Designing a minibinder against a bacterial TfoX N-terminal domain-containing protein

Target, the TfoX N-terminal domain-containing protein: MSAGLPSGGLLPVSSDYLAYVLEQLAGLAGLSARRMFGGVGLYCEELFFGLIDNDTLYLRVNDDNRADYTARGMSAFRPYADRPELSMSYYEAPADVLEDPAQLVSWARRSVAVAAGKLAGKPAARRPGRAGAPKTRPQR

Starting minibinder: QRRRPRSPEELILELFRERHPEAYRLLMRAVRRGYMTEEEMRELERLLAGAGPVWIQDFISDLPIQ

Predicted starting complex, target first:
């Protein structure tokens, strides 16, 4: 008999759900999670690529990967239930994808690329001659 | 030139300002400054407890903690 937390709904993201998501994503190198602001943020090498809200995993989406989600009837994350017309570009991971770690990691990598591309979409700054010596690894 | 339509993210941030004005001011000061202090992080988390806007993590992920 567990004498742990007695009532359901104590945390917005249950520990069991979070542990399950992290296990399914174990193949994603550089994964970390932060429990803050009533949910969990998911990061890959500091890039915020997904979130968990109310025991639901959402992954970052742009025009390149949106069809994968909408073809399965997944909806965009709506941060305010009373304003359903306001959504963010994060979509619920389909159940069949979540249940297959290889698929989930593949879809998550695309969301990481979306996050990285968001930064790369900024105009390139001036490219001054670099004083440093960038390292290139010798190829064997 | 007409006013440009706001993006969904801009509208969500505006609603955040209306509902959590103290948290919004703290967040925007840190964004303008370019970093967030540990004390400001704790205050932001305290102000937002129970409100739960997890997407705020995306905003602060680009700010160094000092």
């Amino acid at each position: 008999m567990s004498a742990g937390l007695p009532s359901g709904g104590l945390l917005p993201v249950s520990s069991d759900y979070l542990a399950y998501v992290l296990e399914q994503l174990a193949g994603l190198a550089g994964l970390s999670a932060r429990r803050m602001f009533g949910g969990v943020g998911l990061y890959c090498e500091e890039l915020f690529f997904g979130l968990i809200d109310n025991d639901t995993l959402y992954l970052r989406v742009n025009d390149d990967n949106r069809a994968d989600y909408t073809a399965r009837g997944m909806s965009a994350f709506r941060p305010y239930a009373d304003r359903p017309e306001l959504s963010m570009s994060y979509y619920e991971a389909p159940a069949d994808v979540l249940e297959d770690p290889a698929q989930l990691v593949s879809w998550a990598r695309r969301s990481v690329a979306v996050a990285a591309g968001k930064l790369a979409g900024k105009p390139a700054a001036r490219r001054p001659g670099r004083a440093g010596a960038p390292k290139t690894r010798p190829q064997r | 030139q007409r006013r440009r339509p706001r993006s969904p993210e801009e509208l969500i941030l505006e609603l955040f300002r209306e509902r959590h004005p103290e948290a919004y001011r703290l967040l925007m000061r840190a964004v303008r400054r370019g970093y967030m202090t540990e004390e400001e992080m704790r205050e932001l988390e305290r102000l937002l407890a129970g409100a739960g806007p997890v997407w705020i993590q995306d905003f602060i992920s680009d700010l160094p903690i000092q």

Every structure and binding outcome here is a computed prediction, and none has been measured.

1. Problem: The starting design is our current lead, and its I56, in helix 4, rests against target F37. Is the I56H variant an improvement? Solution: No, it is predicted to be a large step backward. The binder shifts, H56 meets target M36 instead, and binder V54 loses target G39, V40 and L51. A polar ring probably suits F37 less well than a branched hydrocarbon.

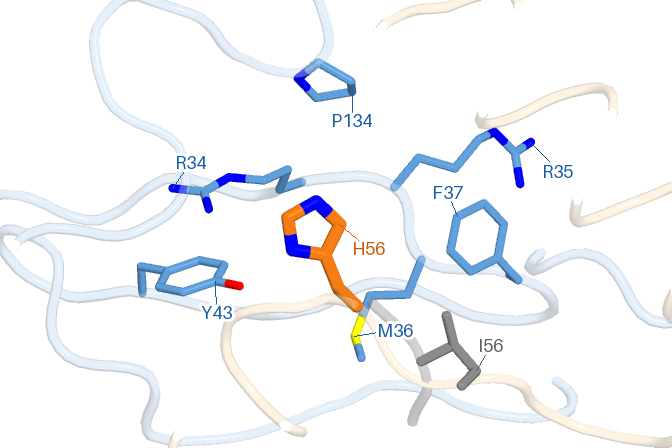
I56H near target M36, F37 and Y43, with the old side chain gray, the new one orange and target residues blue. Throughout, dashed lines are the polar contacts of just the one model drawn; the discussion ignores those that don't recur across predictions.

2. Problem: Binder R19 touches target Y80 and pairs with D82; binder W55 covers target F77, P79 and M88; binder I56 meets target F37; and binder D58 forms salt bridges with target R60 and K118. Is combining R19E, W55L, I56G and D58A a gain or a loss? Solution: A large predicted loss. No reliable bound arrangement emerges, so we cannot blame any one mutation, though removing nonpolar bulk and charge pairing together is plausibly costly.

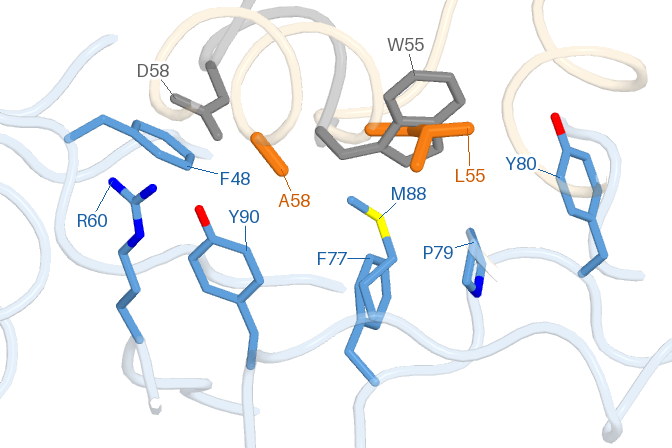
W55L and D58A among target F48, R60, F77, P79 and M88.

3. Problem: In binder helix 1, E9 grazes target S89, while L15 and R19 share target Y80. Binder V54 lies against target G39, V40 and L51. Do E9D, L15Q, R19A and V54Y together weaken binding? Solution: Yes, predicted binding falls sharply. The binder cannot be placed with confidence. Tyrosine may crowd the valine's site, or helix 1 may lose its grip, but this variant cannot separate those possibilities.

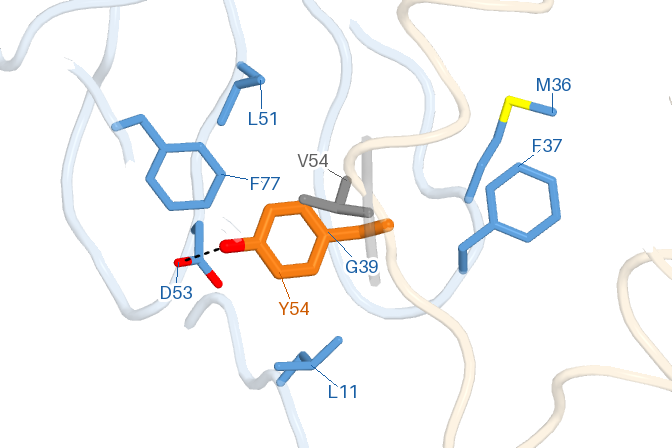
V54Y beside target F37, G39, L51, D53 and F77.

4. Problem: L44, in binder helix 3, leans on target F37. Does L44F do anything to binding at all? Solution: Yes, it is predicted to weaken it. F44 still touches target F37, and binder V54, W55 and S61 even gain neighbours, so the contacts do not explain the decline.

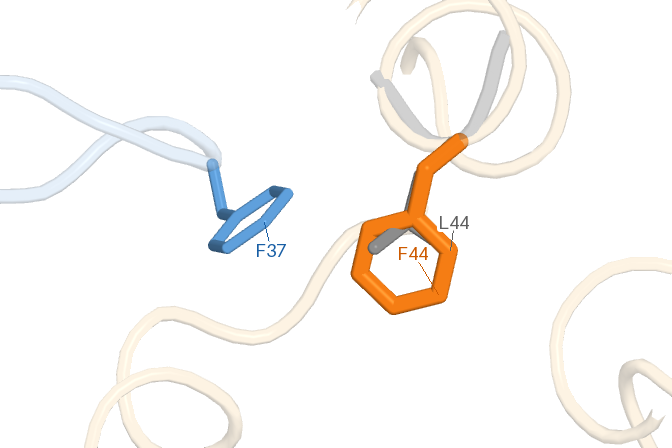
L44F beside target F37, with the old binder overlaid on the new pose.

5. Problem: Binder R4 and P64 lie in loops without steady partners, P8 brushes target S87, and binder D58 engages target F48, R60, Y90 and K118. Do R4G, P8D, D58A and P64A reduce the binder's hold? Solution: No, the modelled hold is about the same, and the current lead stays. In a shifted pose, D8 reaches target L86 and the S87 backbone, A58 keeps only target F48, and binder D62 pairs with target R60. Gains and losses may cancel.

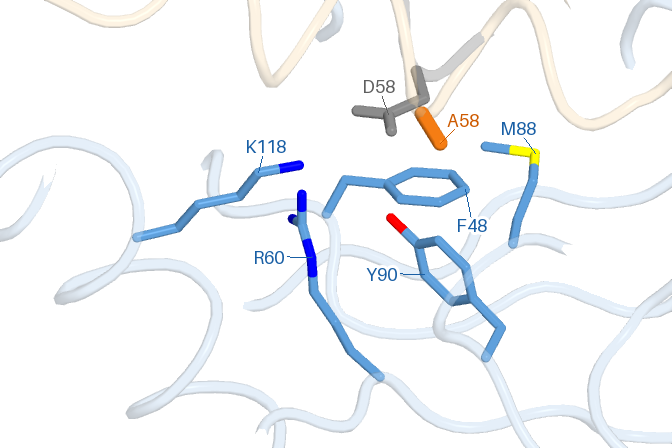
D58A among target F48, R60, M88, Y90 and K118.

6. Problem: Q57, in binder helix 4, hydrogen-bonds to target Y43 and the backbones of R34 and M36. Does Q57K improve on the current lead? Solution: No, it is a computed step backward. Of those bonds, lysine keeps only the one to M36, and it lies among target M36, F37, V40 and F48. Such greasy surroundings probably accommodate a positive charge poorly.

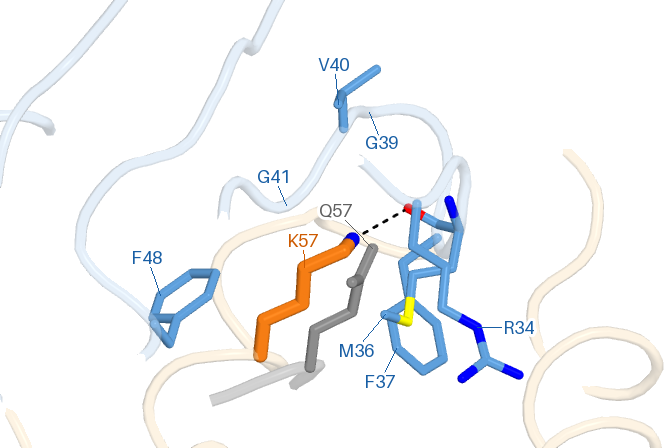
Q57K among target R34, M36, F37, V40 and F48.

7. Problem: V54, in binder helix 4, fits against target G39, V40 and L51 and bonds backbone to backbone with F37. Would you call V54L a gain or a loss? Solution: A loss, by prediction. Leucine touches target F37, G39 and L51, but the backbone bond disappears, as does the bond from binder Q57 to target R34. The longer side chain may hold the backbones apart.

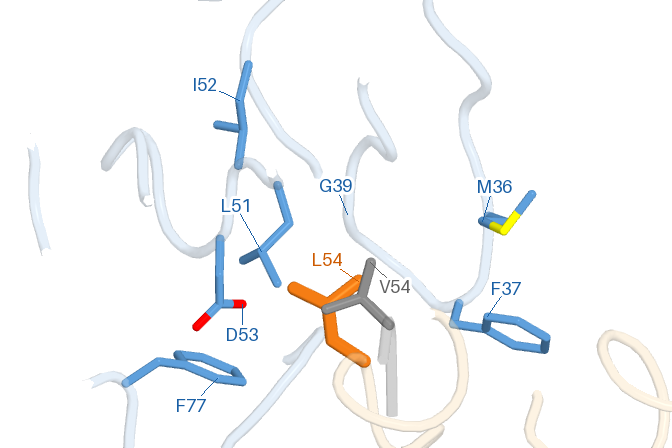
V54L beside target F37, G39, L51 and D53.

8. Problem: Return to binder P8, in helix 1, which only skims target S87. Does P8D alone weaken binding? Solution: No, it strengthens predicted binding, and this variant becomes the current lead. D8 rests on target L86 and hydrogen-bonds to the S87 backbone, probably securing this end of the helix. The other mutations in variant 5 apparently offset that benefit, with D58A the likeliest suspect.

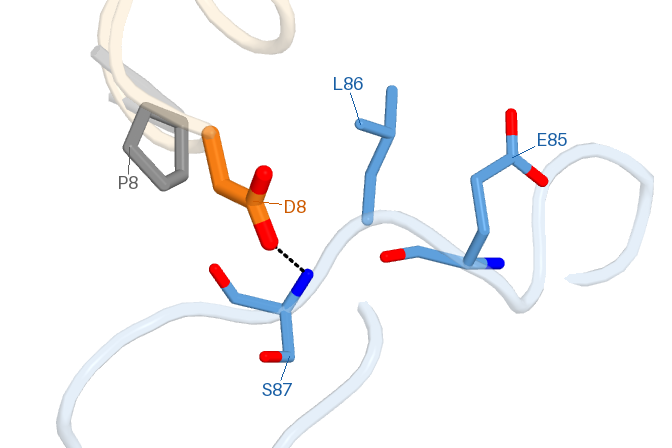
P8D beside target E85, L86 and S87.

9. Problem: E45, in binder helix 3, lies against target M36 and F37, while binder S61 grazes target Y43, E46 and F48. Do E45W and S61Y affect binding at all? Solution: Yes, they are expected to weaken it. W45 trades target F37 for R34, and Y61 reaches target L47, F48, R60 and A115. The binder shifts, and its Q57 loses its bonds to the target backbone. The added bulk may displace a better fit.

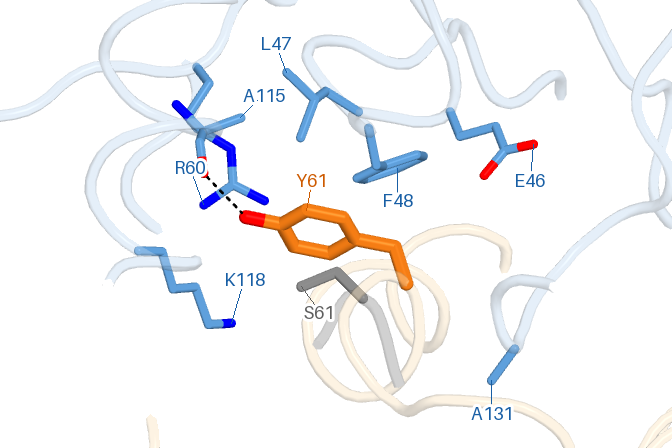
S61Y near target L47, F48, R60 and A115, with the old binder overlaid on the new pose.

10. Problem: L48, in binder helix 3, contacts target F37, and binder S61 lightly touches the patch around target F48. Do L48H and S61N loosen the hold? Solution: Yes, the predicted hold is reduced. H48 has no lasting partner, N61 remains peripheral, and binder I56 also loses target F37. Disrupted nonpolar packing around that ring is a plausible cause, although neither mutation is tested alone.

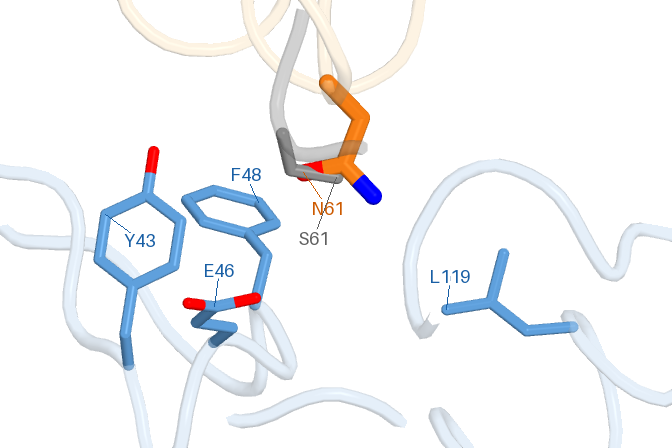
S61N near target Y43, E46, F48 and L119.

11. Problem: D58, in binder helix 4, pairs with target R60 and K118 and hydrogen-bonds to Y90. Is the D58P variant an improvement? Solution: No, modelled binding takes a step backward. Proline nestles against target F48, M88 and Y90 but makes none of those polar links. Their loss probably matters, and proline may also strain the helix.

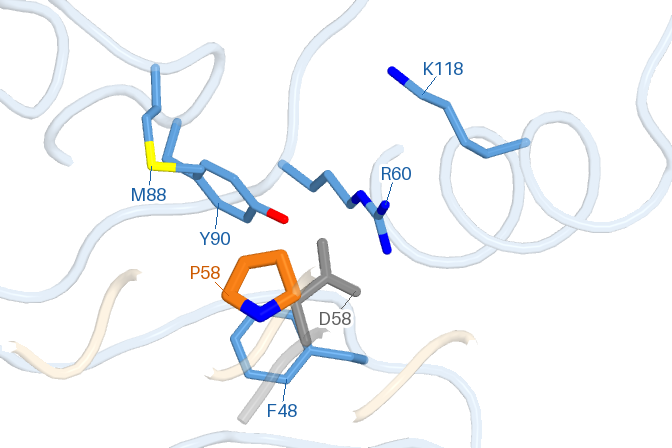
D58P among target F48, R60, M88, Y90 and K118.

12. Problem: Binder P53, in the loop before helix 4, makes only glancing contact with target F37. Is P53A a gain or a loss, in your view? Solution: A predicted gain, which we carry into the current lead. A53 forms a backbone hydrogen bond with target F37, and binder D58 settles against target Y90. Alanine has the backbone NH that proline lacks, which likely allows the new bond.

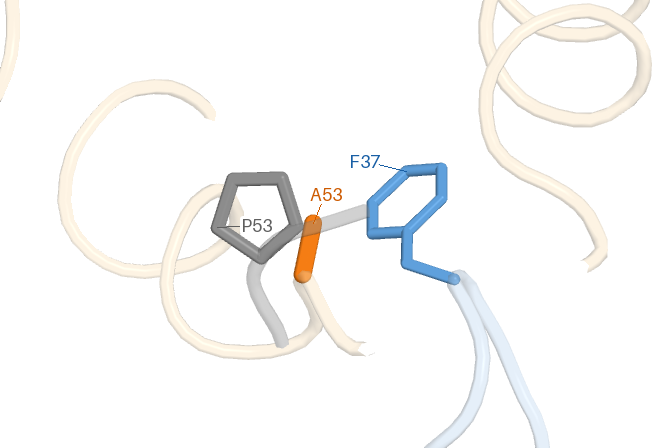
P53A beside target F37.

13. Problem: Binder E9 grazes target M88, and the binder's own M36 has no steady partner. Binder W55 covers target F77, P79, Y80 and M88, while binder Q57 touches target M36, F37 and F48 and bonds to Y43. Do E9D, M36I, W55F and Q57F weaken binding? Solution: No, computed binding strengthens, and all four join the current lead. F57 spreads across target R34, M36, F37, V40, G41, Y43 and F48. F55 keeps its predecessor's partners except F77, D9 and I36 stay marginal, and binder E38 pairs with target R34. Better filling of the largely nonpolar site by F57 is a reasonable explanation, but its effect is not isolated.

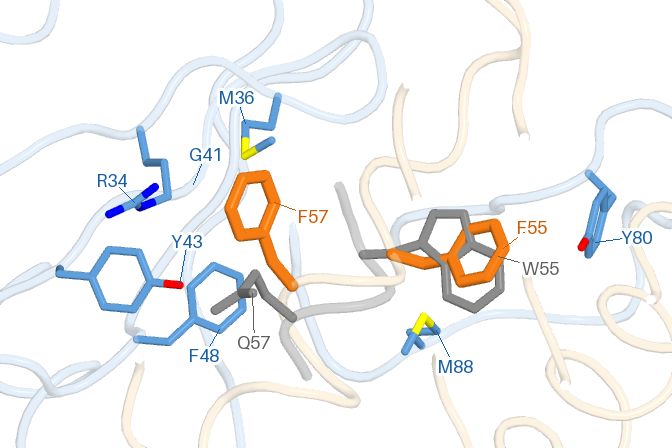
Q57F and W55F among target R34, M36, Y43, F48, Y80 and M88.

14. Problem: L11, in binder helix 1, rests on target L86, and binder R42, in helix 3, brushes target M36. Do L11I and R42K do anything to binding? Solution: Not really, they are predicted to be neutral and are not kept. Both contacts persist, as seems reasonable for swaps that preserve side-chain character.

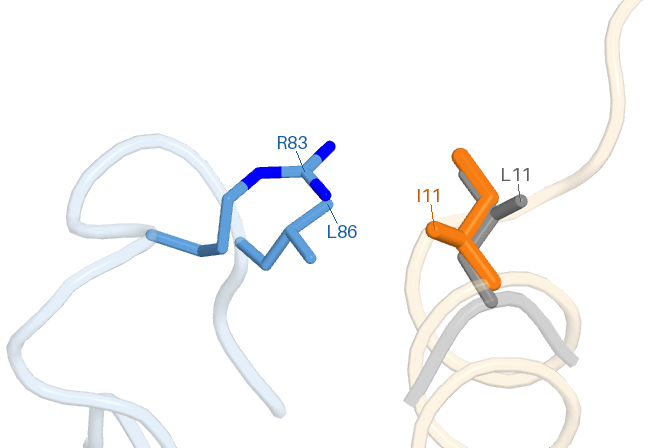
L11I beside target R83 and L86.

15. Problem: Binder L11 touches target L86, binder L15 lies on target Y80 and R83, binder E38 pairs with target R34, and binder I56 meets target F37. Do L11Y, L15A, E38K and I56Q reduce the hold? Solution: Yes, the modelled hold is greatly reduced. The pose shifts, Y11 only skims L86, A15 loses R83, K38 loses the salt bridge, and Q56 leaves F37. Thinner packing and charge reversal could both contribute, and the polar residue at position 56 recalls variant 1.

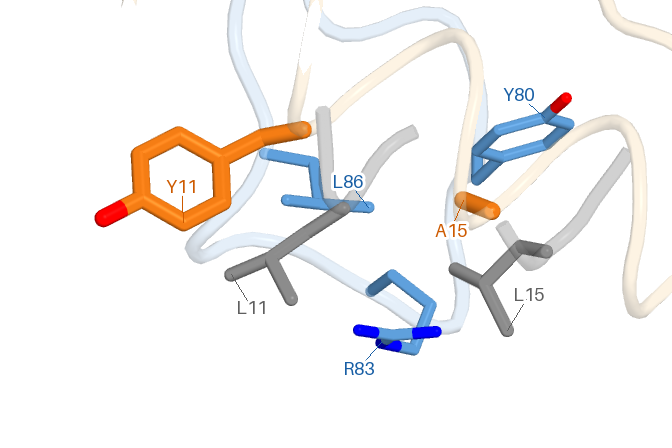
L15A and L11Y beside target Y80, R83 and L86.

16. Problem: Binder A49 sits in a loop with no steady partner, and binder S61 now rests on target F48. Do A49V and S61A improve on the current lead? Solution: No, predicted binding is on par, so we leave them out. V49 finds no partner and A61 retains F48. Binder F59 gains target M88 while binder D58 loses its bridge to target R60, perhaps an even trade.

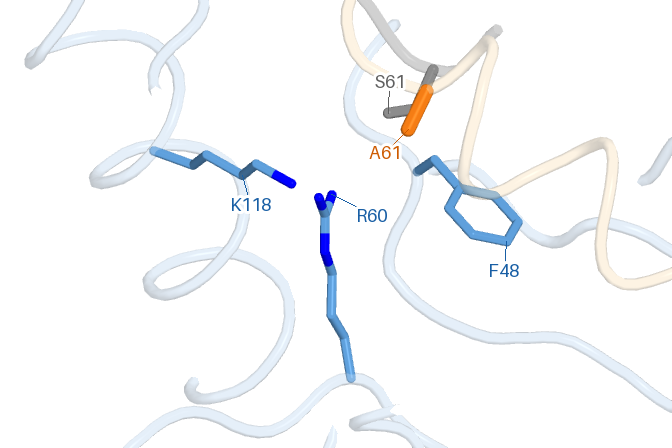
S61A near target F48, R60 and K118.

17. Problem: R6, in the binder's opening loop, makes no lasting contact with the target. Would you judge R6M a gain or a loss? Solution: Seemingly neither; the prediction is a wash, and the current lead stands. Methionine finds no partner either, presumably because this position lies outside the interface.

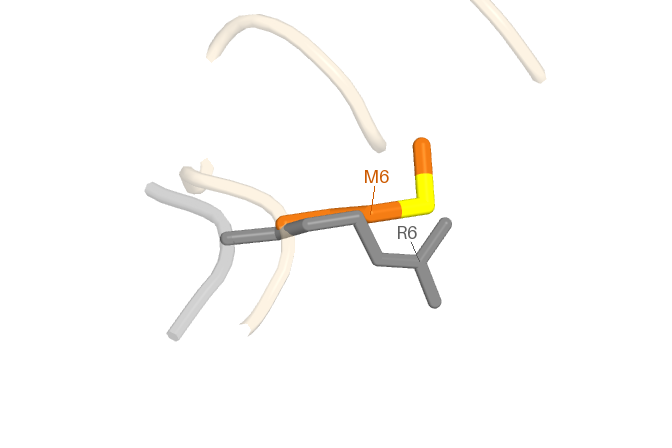
R6M, with no target residue near enough to be drawn.

18. Problem: Binder E45 lies against target M36 and F37 and now bonds to the F37 backbone, while binder G52, in a loop, grazes target G9 and F37. Do E45D and G52N weaken binding? Solution: No, they strengthen predicted binding, and both are kept. D45 preserves the glutamate's contacts, N52 hydrogen-bonds to target D53, and binder F59 gains target M88. The new bond may explain the benefit, though the shorter acid could also contribute.

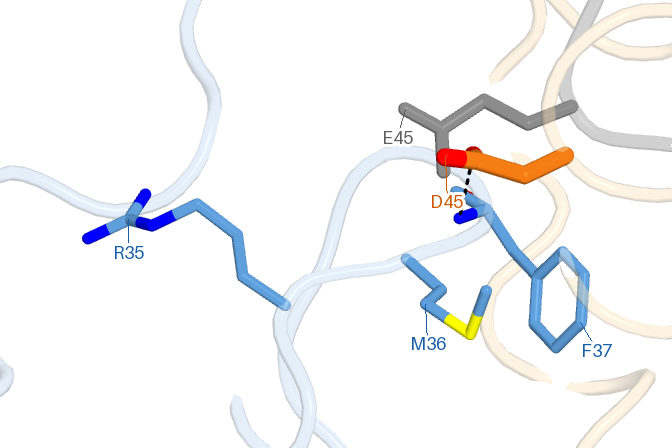
E45D beside target R35, M36 and F37.

Variant 18 is the best design overall and is predicted to bind far better than the start, with a confidently modelled interface. It carries P8D, E9D, M36I, E45D, G52N, P53A, W55F and Q57F.

Final sequence: QRRRPRSDDELILELFRERHPEAYRLLMRAVRRGYITEEEMRELDRLLAGANAVFIFDFISDLPIQ

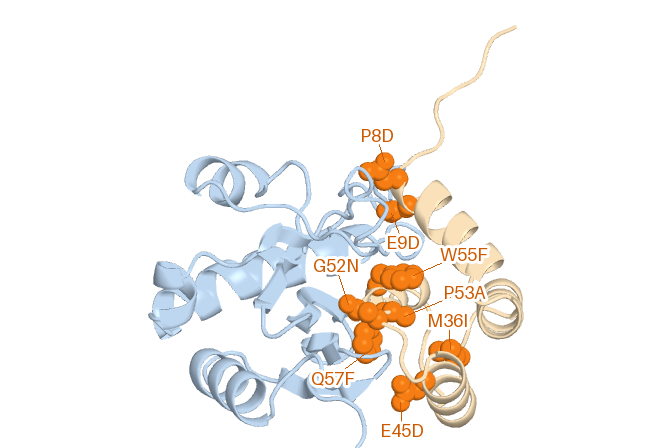
The whole final complex, with the target pale blue, the binder pale orange and side chains that differ from the start as orange spheres.

What, then, does this target want? The predictions favor a binder that surrounds target F37 with aliphatic side chains, notably L44 and I56, and bonds to its backbone through A53 and a compact V54. They favor phenylalanine at binder position 57, against target M36, Y43 and F48, and at position 55, against target P79, Y80 and M88, although the evidence for both comes from one combined variant. Along binder helix 1, they favor nonpolar residues at 11, 12 and 15 to cover target Y80 and L86.

Around this core, the favored design has matched polar partners: binder D8 with the backbone of target S87, and binder R19, E38, N52 and D58 with target D82, R34, D53 and R60, respectively. The predictions argue against polar residues at binder position 56, lysine at 57, proline at 53 or 58, and extra bulk at 44 or 54, and they suggest keeping leucine at 48. They show little to gain from loop positions that never reach the target.